# Antibody recognition of a helix and loop surface on a TNase-like domain

The surface covered by this antibody Fv lies on a TNase-like domain-containing protein. It combines helices, which offer both greasy and charged side chains, with a neighbouring loop whose backbone is open to hydrogen bonding.

Target sequence: MYQYKAKLIKIVDGDTVDALIDCGFSTFKKERIRLYGINTPECRTRDKEEKKRGLAAKARLKELIKEGKNEFVVETTIDKKGKYGRLLGQLFRTEDSLQSYNDILVNEGHAKEYYGGKK

Starting binder: VH: EVQLQQSGAELVKPGASVKLSCKASGYTFTDLYFYWVKQRPGQGPEWIGEIDAENGNTKFNEKFKSKATLTVDKSSSTAYIQLSSLTSEDSAVYYCSSSKKEFLPTNVFAYWGQGTTLTVSS VL: DVVMTQTPKFLLVSAGDRVTITCKASQSLYQAVAWYQQKPGQSPKLLIYYASNRYTGVPDRFTGSGYGTDFTFTISAVQAEDLAVYFCQQDYTLPRTFGGGTKLEIK

Co-folded model of the target and the binder:
């Protein structure tokens, strides 16, 4: 597991963000990050009730990251990109946080646990 | 169902070291986190630290970082805590606790051993 | 470190009474609070996790609530076997910390 400091670029939806990752040595990388282990309702769907829940999850993730002044810590595995070409990670307010934003979204009812790709 | 069996009571002299064990059964050992908790009579528990049974990675309460060493032995499904440079302040009941990594609740003290009483006396 | 201020320290009640125990955190924990029961001579036992979720096998009379800094644990109708010390504990940030405990006795 590797941890990187990151700055938010934008919230894509309730389980996906774009962020600028500090890789060290004055090296920064823009990545799309999928929140590992969770799934949130779709923001782009014809189902009006699912769309409302998706927008609520997206708004809540934005609030959580804003409370950390749009800076956070991403925990990920170097060799692990999801099958969709996105970096998989857990987002933490600080390096001392035990609960990720992923966990908070599940605990607040905005997301469900999801570990897709299990055989 | 995870079950944790701790080693027996210890009576030791100041300055010595002691190693306490916590044997796990009923679940895949490497899919567990292990936690160690100190409890003195009439006081609330104190979290000492924790260890990932798969890779041996640890997190510590800074208060205990120089006092305690956490290890695991996968072949015996046993977690260990070693306490060094013992003083009377180390006399307490020591609990091991555990949680599963991939099933809720995780990162809480879901399963508990029976505790090991450590007495440090001159 | 997050300080968990648990009140009251001691309760003496009759069977059937409603018991309320509170924990106040020195910083926001969101929902990252657990509650434990420790009967005399026994190890602690998890009752409530993430503020309000009952652990497997925990009777319905035990409930938890709260968000942020103020957390409440309730026993709706106390039974004789509920004689124990109860602890809150935060799992939001290092180091993990416990409340001081509440000793519950039954008349």
């Amino acid at each position: 597991m590797y941890q990187y400091k990151a700055k938010l670029i934008k919230i894509v939806d309730g389980d996906t963000v774009d962020a600028l990752i500090d890789c060290g040595f004055s090296t920064f990388k823009k990545e799309r990050i999928r929140l590992y282990g969770i799934n949130t309702p779709e923001c782009r769907t014809r189902d009006k009730e699912e769309k409302k829940r998706g927008l609520a999850a997206k708004a809540r993730l934005k609030e959580l990251i804003k409370e950390g002044k749009n800076e956070f810590v991403v925990e990920t595995t170097i060799d692990k990109k999801g099958k969709y070409g996105r970096l998989l990670g857990q987002l933490f307010r600080t390096e001392d946080s035990l609960q990720s934003y992923n966990d908070i979204l599940v605990n607040e009812g905005h997301a469900k646990e999801y570990y897709g790709g299990k055989k | 169902e995870v079950q944790l069996q701790q080693s027996g009571a210890e009576l030791v002299k100041p300055g010595a070291s002691v190693k306490l064990s916590c044997k796990a059964s009923g679940y895949t050992f490497t899919d567990l986190y292990f936690y160690w908790v100190k409890q003195r009579p009439g006081q609330g528990p104190e979290w000492i630290g924790e260890i990932d049974a798969e890779n041996g990675n640890t997190k510590f309460n800074e208060k205990f970082k120089s006092k305690a060493t956490l290890t695991v032995d996968k072949s015996s499904s046993t977690a260990y805590i070693q306490l060094s440079s013992l003083t009377s302040e180390d006399s307490a009941v020591y609990y091991c606790s555990s949680s599963k990594k991939e099933f809720l609740p995780t990162n809480v003290f879901a399963y508990w051993g029976q505790g090991t009483t450590l007495t440090v006396s001159s | 470190d997050v300080v968990m201020t648990q009140t009251p320290k001691f309760l003496l009640v009759s069977a059937g009474d409603r018991v309320t125990i509170t924990c106040k955190a020195s910083q926001s924990l969101y929902q990252a609070v657990a509650w434990y029961q420790q009967k005399p001579g026994q190890s602690p036992k998890l009752l409530i996790y993430y503020a309000s979720n009952r652990y497997t096998g925990v009777p319905d009379r035990f409930t938890g609530s709260g968000y942020g800094t103020d957390f409440t644990f309730t026993i709706s109708a106390v039974q004789a076997e509920d004689l124990a010390v109860y602890f809150c504990q935060q799992d939001y940030t290092l180091p993990r910390t416990f409340g001081g405990g509440t000793k519950l006795e039954i008349k």

Residues are numbered sequentially along each chain, rather than by an antibody convention. Binder residues are marked heavy or light. The complexes described here are computer models, and every binding outcome is a prediction drawn from them, not a measurement.

At the outset, light CDR-L3 runs alongside the target loop from Asp96 to Gln99. Light Tyr30, Gln31, Tyr50 and Tyr67 meet the helices, while heavy Leu104 rests against target Glu113. Each candidate is made from, and compared with, the best design so far, called the parent sequence.

## Light p.Gln31Met and p.Arg96Gln

The first candidate pairs light p.Gln31Met in CDR-L1 with light p.Arg96Gln in CDR-L3. Light Gln31 lies against target Asn107 and hydrogen-bonds to its backbone, while light Arg96 leans on target Leu98.

Together they bring a large predicted loss of binding, and the parent sequence stays. The candidate cannot be placed reliably on the target. Methionine lacks the amide that makes the hydrogen bond, and glutamine is shorter than arginine and uncharged, so either substitution could be responsible.

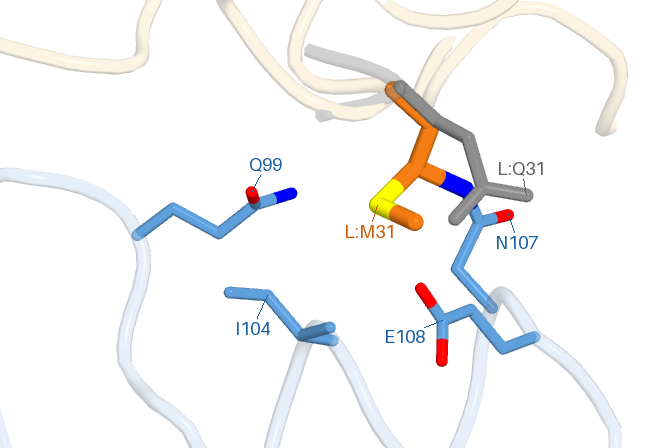
Light p.Gln31Met beside target Gln99, Ile104, Asn107 and Glu108, with the old side chain gray, the new one orange and the target's residues blue. Throughout, dashed lines are the polar contacts of just the one model drawn; the text counts only contacts that most of the models share.

## Light p.Leu94Phe

Light Leu94, in CDR-L3, forms a main-chain hydrogen bond with target Asp96 and nestles against both Asp96 and Leu98. Here it becomes phenylalanine.

This substitution is predicted to diminish binding sharply and is dropped. No dependable binding geometry emerges. A broad, rigid ring may be hard to accommodate where the two backbones approach so closely.

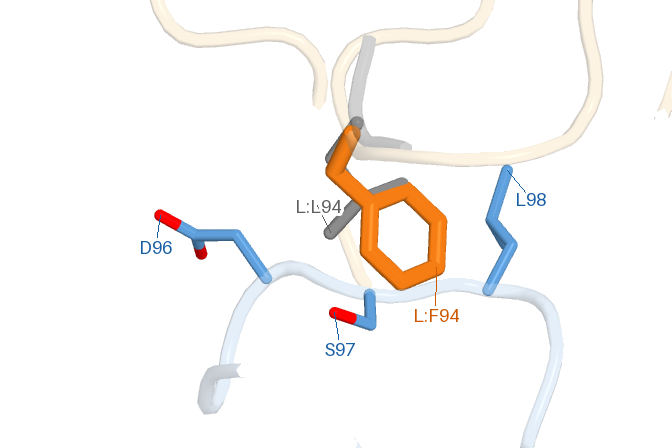
Light p.Leu94Phe with target Asp96, Ser97 and Leu98.

## Light p.Tyr92His and p.Leu94Gly

Light p.Tyr92His and light p.Leu94Gly alter two residues that pair with the target loop. Light Tyr92 bonds backbone to backbone with target Leu98 and rests on Gln99, while light Leu94 sits against target Asp96 and Leu98.

The result is a predicted loss, and neither substitution is kept. The modelled arrangement is uncertain. Glycine removes a contacting side chain and may loosen CDR-L3, although this candidate alone cannot separate its effect from that of histidine.

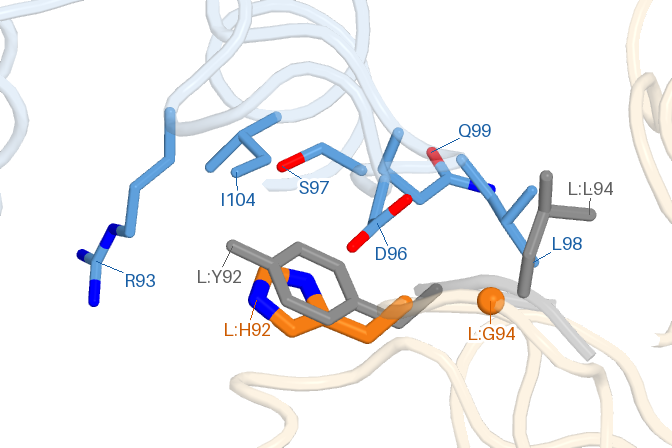
Light p.Tyr92His and p.Leu94Gly among target Arg93, Asp96, Ser97, Leu98, Gln99 and Ile104.

## Light p.Tyr92Phe

Light p.Tyr92Phe removes only the hydroxyl from the ring that lies against target Gln99.

Predicted binding is essentially unchanged, so the parent sequence keeps tyrosine. Phenylalanine preserves the backbone bond to target Leu98 and the contact with Gln99, and light Tyr30 now also reaches target Arg93. The hydroxyl appears dispensable.

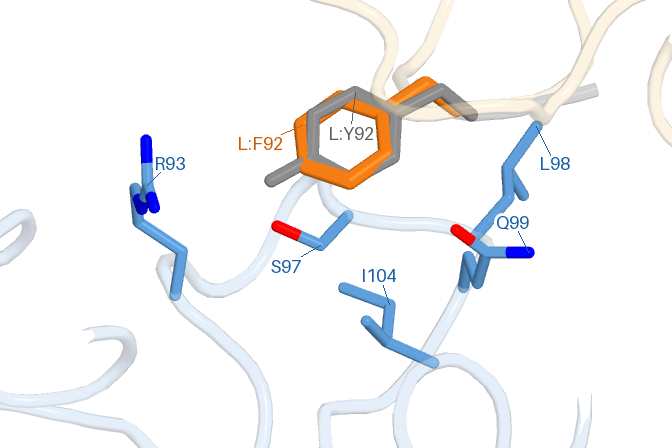
Light p.Tyr92Phe near target Arg93, Ser97, Leu98, Gln99 and Ile104.

## Light p.Tyr92His

Light p.Tyr92His now appears alone, putting a smaller, polar ring in place of the tyrosine that meets target Leu98 and Gln99.

There is no appreciable predicted gain or loss, and the candidate is set aside. Histidine pairs with the backbones of target Leu98 and Gln99 and makes a further hydrogen bond to Gln99, perhaps compensating for reduced packing. Because histidine is tolerated by itself, the earlier paired loss points toward light p.Leu94Gly, alone or in combination.

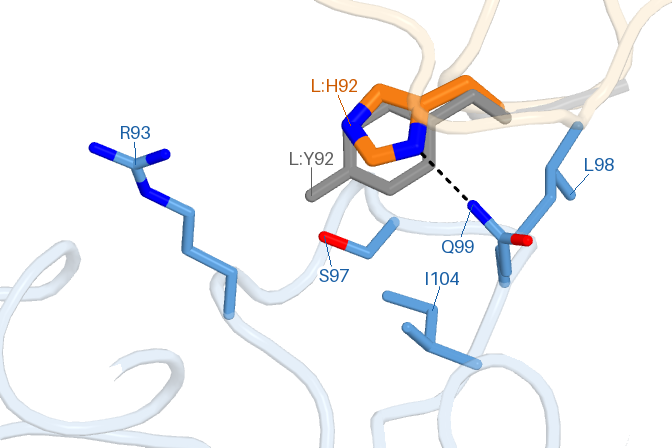
Light p.Tyr92His with target Arg93, Ser97, Leu98, Gln99 and Ile104.

## Light p.Tyr92Arg

In light p.Tyr92Arg, a long, positively charged side chain replaces the ring resting on target Gln99.

Arginine is predicted to diminish binding, and tyrosine remains. The model does not settle on a trustworthy complex. Since phenylalanine and histidine are both accepted, the site probably favors a compact, flat ring, and the nearby target Arg93 may also make a positive charge unwelcome.

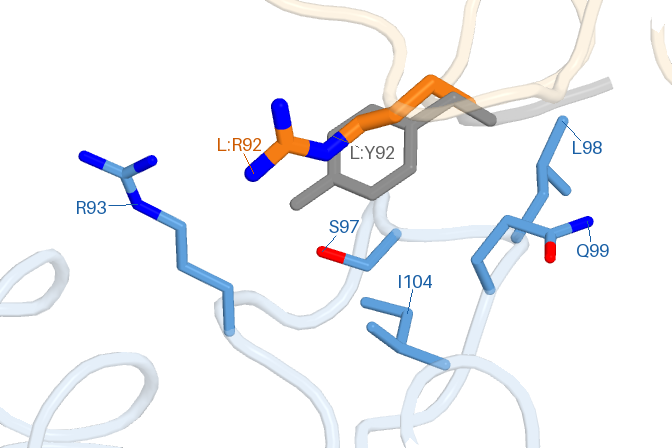
Light p.Tyr92Arg alongside target Arg93, Ser97, Leu98, Gln99 and Ile104.

## Heavy p.Asn55Asp

Heavy Asn55, in CDR-H2, has no lasting contact with the target. Heavy p.Asn55Asp keeps its shape and adds a negative charge.

The predicted effect is neutral, and the parent sequence stands. Aspartate likewise stays clear of the target, presumably too far away for its charge to matter.

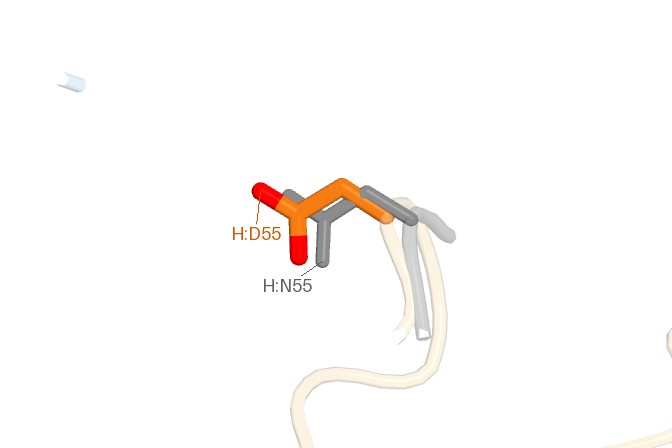
Heavy p.Asn55Asp, with no target residue close enough to be drawn.

## Light p.Asp91Ser and p.Arg96Phe

This candidate combines light p.Asp91Ser and light p.Arg96Phe, removing two opposite charges from CDR-L3. Light Asp91 only grazes target Leu98 and Gln99, whereas light Arg96 lies against Leu98.

A large predicted loss follows, and both are discarded. The contacts of the new residues cannot be assigned with confidence. Both candidates that replace light Arg96 fare poorly, which suggests that it matters, but each carries a second substitution that could account for the result.

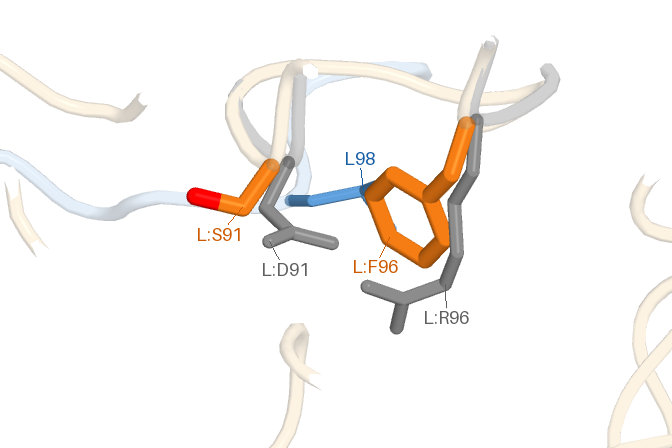
Light p.Asp91Ser and p.Arg96Phe, laid onto the parent sequence's pose, with target Leu98.

## Light p.Tyr92Pro

Light p.Tyr92Pro places proline at the position whose main chain bonds to target Leu98 and whose side chain covers Gln99.

Proline is predicted to diminish binding greatly and is not retained. No convincing complex is found. Proline has no backbone NH, restricts the chain's conformation and offers no aromatic face, so it plausibly disturbs both the pairing and the packing.

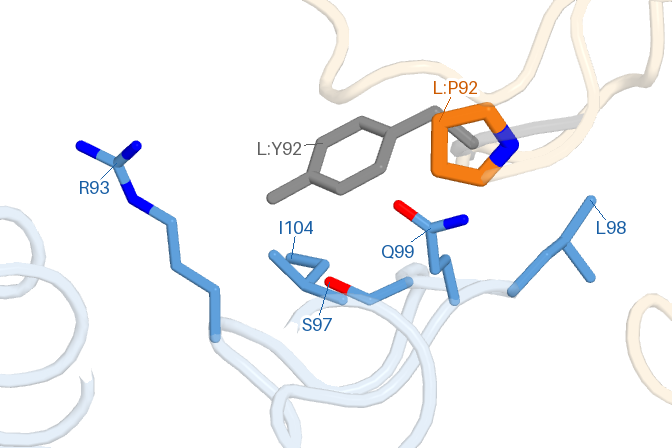
Light p.Tyr92Pro, laid onto the parent sequence's pose, with target Arg93, Ser97, Leu98, Gln99 and Ile104.

## Heavy p.Glu102Asp

Heavy p.Glu102Asp shortens an acidic CDR-H3 side chain that makes no consistent contact with the target in this parent sequence.

Binding is predicted to hold about level, and glutamate stays. The aspartate brushes target Lys118 and Lys119. Although the charges are complementary, such glancing contact at the end of the target chain probably contributes little.

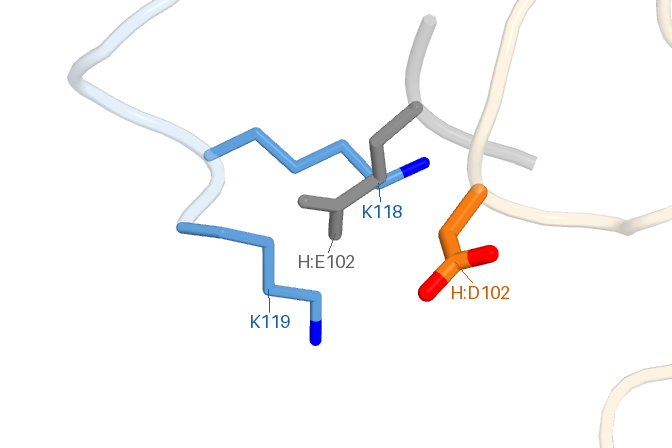
Heavy p.Glu102Asp near target Lys118 and Lys119.

## Light p.Leu94Lys

Light p.Leu94Lys replaces the leucine touching target Asp96 and Leu98 with a flexible, positively charged residue.

The substitution is predicted to boost binding, and this candidate becomes the parent sequence. Lysine retains the backbone bond and both packing contacts while adding a salt bridge to target Asp96. Its hydrocarbon stem seems to do the work of leucine, leaving its tip to pair with the acid. That fits the other variants here: glycine offers nothing to pack, and phenylalanine brings rigid bulk without charge.

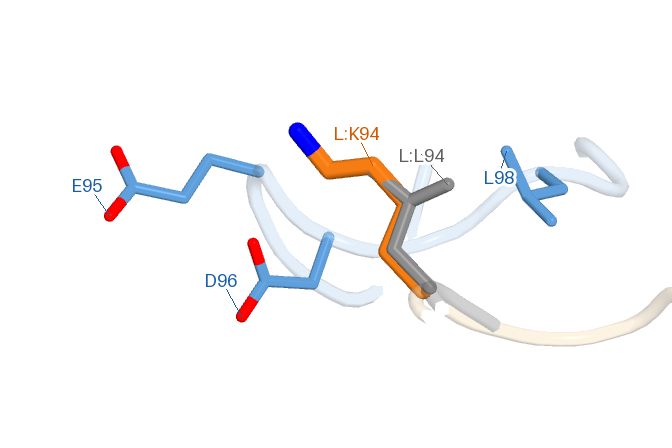
Light p.Leu94Lys with target Glu95, Asp96 and Leu98.

## Light p.Tyr92Arg, revisited

Light p.Tyr92Arg is now made in the parent sequence carrying light Lys94. In this setting, light Tyr92 pairs with the backbones of both target Leu98 and Gln99 and still lies against Gln99.

This time the predicted loss is large, so tyrosine is retained. Once again the binder's position is unresolved. The salt bridge two residues away apparently cannot compensate for exchanging the ring for arginine.

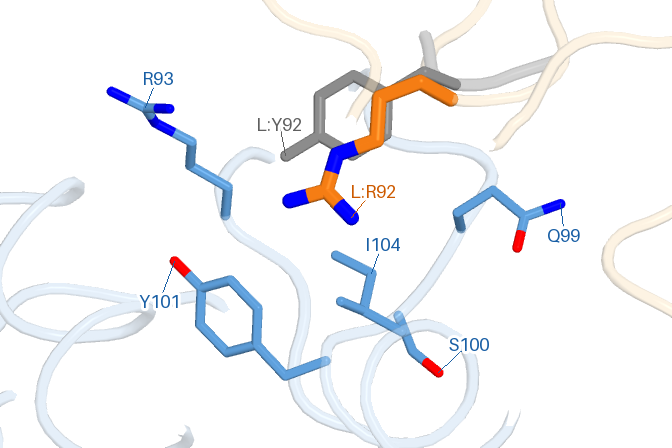
Light p.Tyr92Arg, laid onto the parent sequence's pose, with target Arg93, Gln99, Ser100, Tyr101 and Ile104.

## Light p.Asp91Asn

Light Asp91 sits at the fringe of target Leu98 and Gln99. Light p.Asp91Asn removes its charge with little change in size.

The outcome is a predicted gain, and asparagine joins lysine in the parent sequence. Its own contacts remain marginal, but heavy Asn107 acquires a hydrogen bond to the backbone of target Leu98. The benefit may be indirect, through a small adjustment of neighbouring loops or less repulsion from the target's acidic Glu95 and Asp96. Serine also removes this charge, but its effect is obscured by the accompanying light p.Arg96Phe.

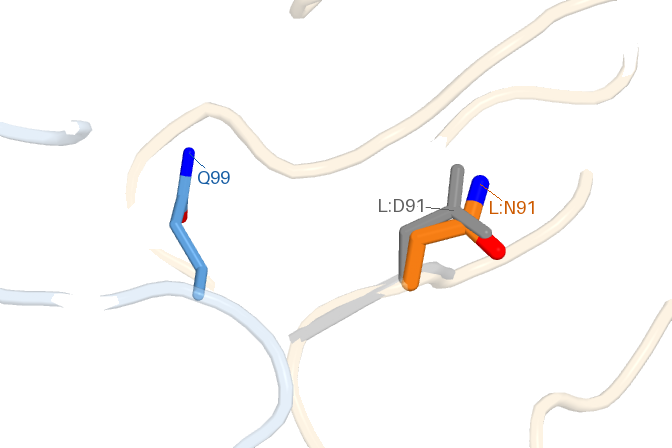
Light p.Asp91Asn beside target Gln99.

## Heavy p.Asn107Tyr and light p.Tyr50Thr

Heavy p.Asn107Tyr enlarges the CDR-H3 residue that bonds to the backbone of target Leu98. Light p.Tyr50Thr shrinks the CDR-L2 residue lying against target Asn107.

The pair is predicted to boost binding, and both enter the parent sequence. Light Thr50 still contacts target Asn107, but heavy Tyr107 has no persistent partner on the target. Heavy Glu102 also gives up contacts present in the preceding model, a hydrogen bond to target Tyr36 and packing against Tyr115. The contacts do not explain the gain, and neither substitution can be credited separately.

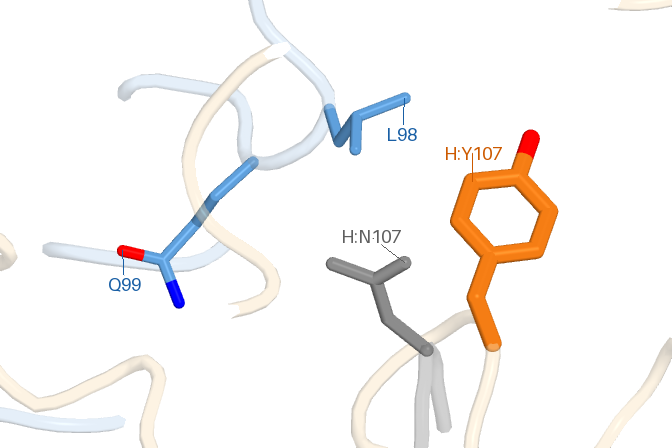
Heavy p.Asn107Tyr with target Leu98 and Gln99.

## Light p.Ala32Tyr

Light Ala32, in CDR-L1, makes only faint contact with target Gln99 in the current parent sequence. Light p.Ala32Tyr introduces a much larger side chain.

A predicted loss results, and alanine is kept. The tyrosine lies against target Gln99 and Ile104 and hydrogen-bonds to Asn107 and the Ile104 backbone, while light Asn91 gains a backbone hydrogen bond to Gln99. However, light Thr50 loses its contact with target Asn107, and light Tyr92 loses its backbone pairing with Gln99. The ring may wedge into the interface, making contacts at its neighbours' expense.

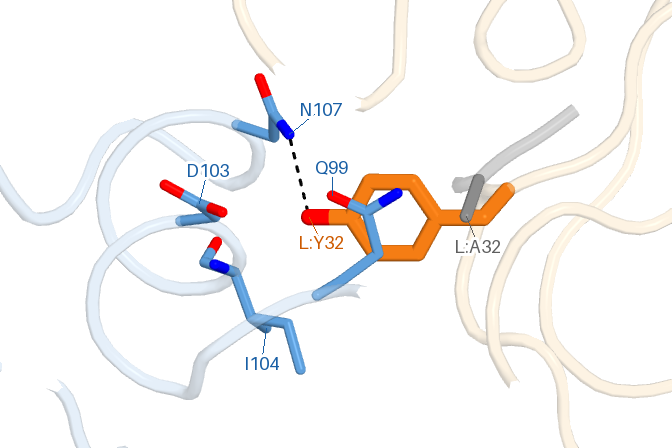
Light p.Ala32Tyr among target Gln99, Asp103, Ile104 and Asn107.

## The resulting design

The best design carries heavy p.Asn107Tyr with light p.Tyr50Thr, p.Asp91Asn and p.Leu94Lys. It shows a large predicted gain over the starting binder, and its interface is modelled with confidence.

Final binder: VH: EVQLQQSGAELVKPGASVKLSCKASGYTFTDLYFYWVKQRPGQGPEWIGEIDAENGNTKFNEKFKSKATLTVDKSSSTAYIQLSSLTSEDSAVYYCSSSKKEFLPTYVFAYWGQGTTLTVSS VL: DVVMTQTPKFLLVSAGDRVTITCKASQSLYQAVAWYQQKPGQSPKLLIYTASNRYTGVPDRFTGSGYGTDFTFTISAVQAEDLAVYFCQQNYTKPRTFGGGTKLEIK

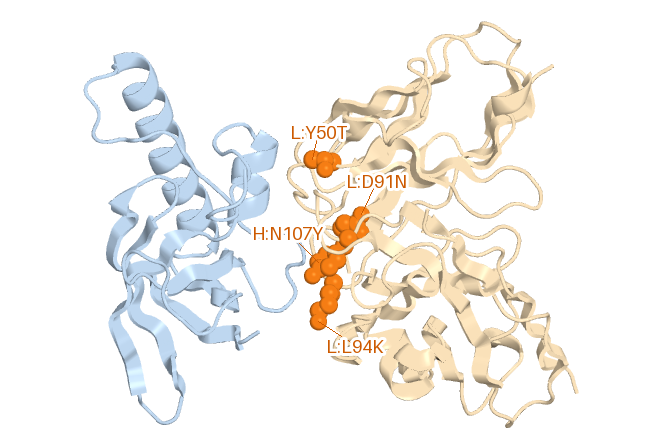
The final complex, with the target pale blue, the binder pale orange and the side chains that differ from the start shown as orange spheres.

## What the target asks of a binder

The predictions favor a CDR-L3 that pairs, backbone to backbone, with target Asp96, Leu98 and Gln99. Light position 92 suits an aromatic ring, whether tyrosine, phenylalanine or histidine. Light position 94 does best with lysine, which both packs and meets the charge of target Asp96, and light position 91 prefers neutral asparagine to aspartate. Light Thr93 bonds to the target Asp96 backbone and light Arg96 covers target Leu98, though neither is tested alone.

On the helices, the models retain light Tyr30 against target Leu64, Glu67 and Ile104, light Gln31 and Thr50 against target Asn107, and light framework Tyr67 bonded to target Arg60 and Glu108. Heavy Leu104 adds packing against target Val106 and Glu113. These contacts suggest a need for side chains that pack, often with a polar tip, although their individual contributions are not isolated.

The predictions disfavor arginine or proline at light 92, phenylalanine and probably glycine at light 94, and tyrosine in place of the small alanine at light 32. Conservative substitutions at heavy 55 and 102 make little difference. Overall, they favor matching charge along the target loop while leaving its backbone pairing undisturbed.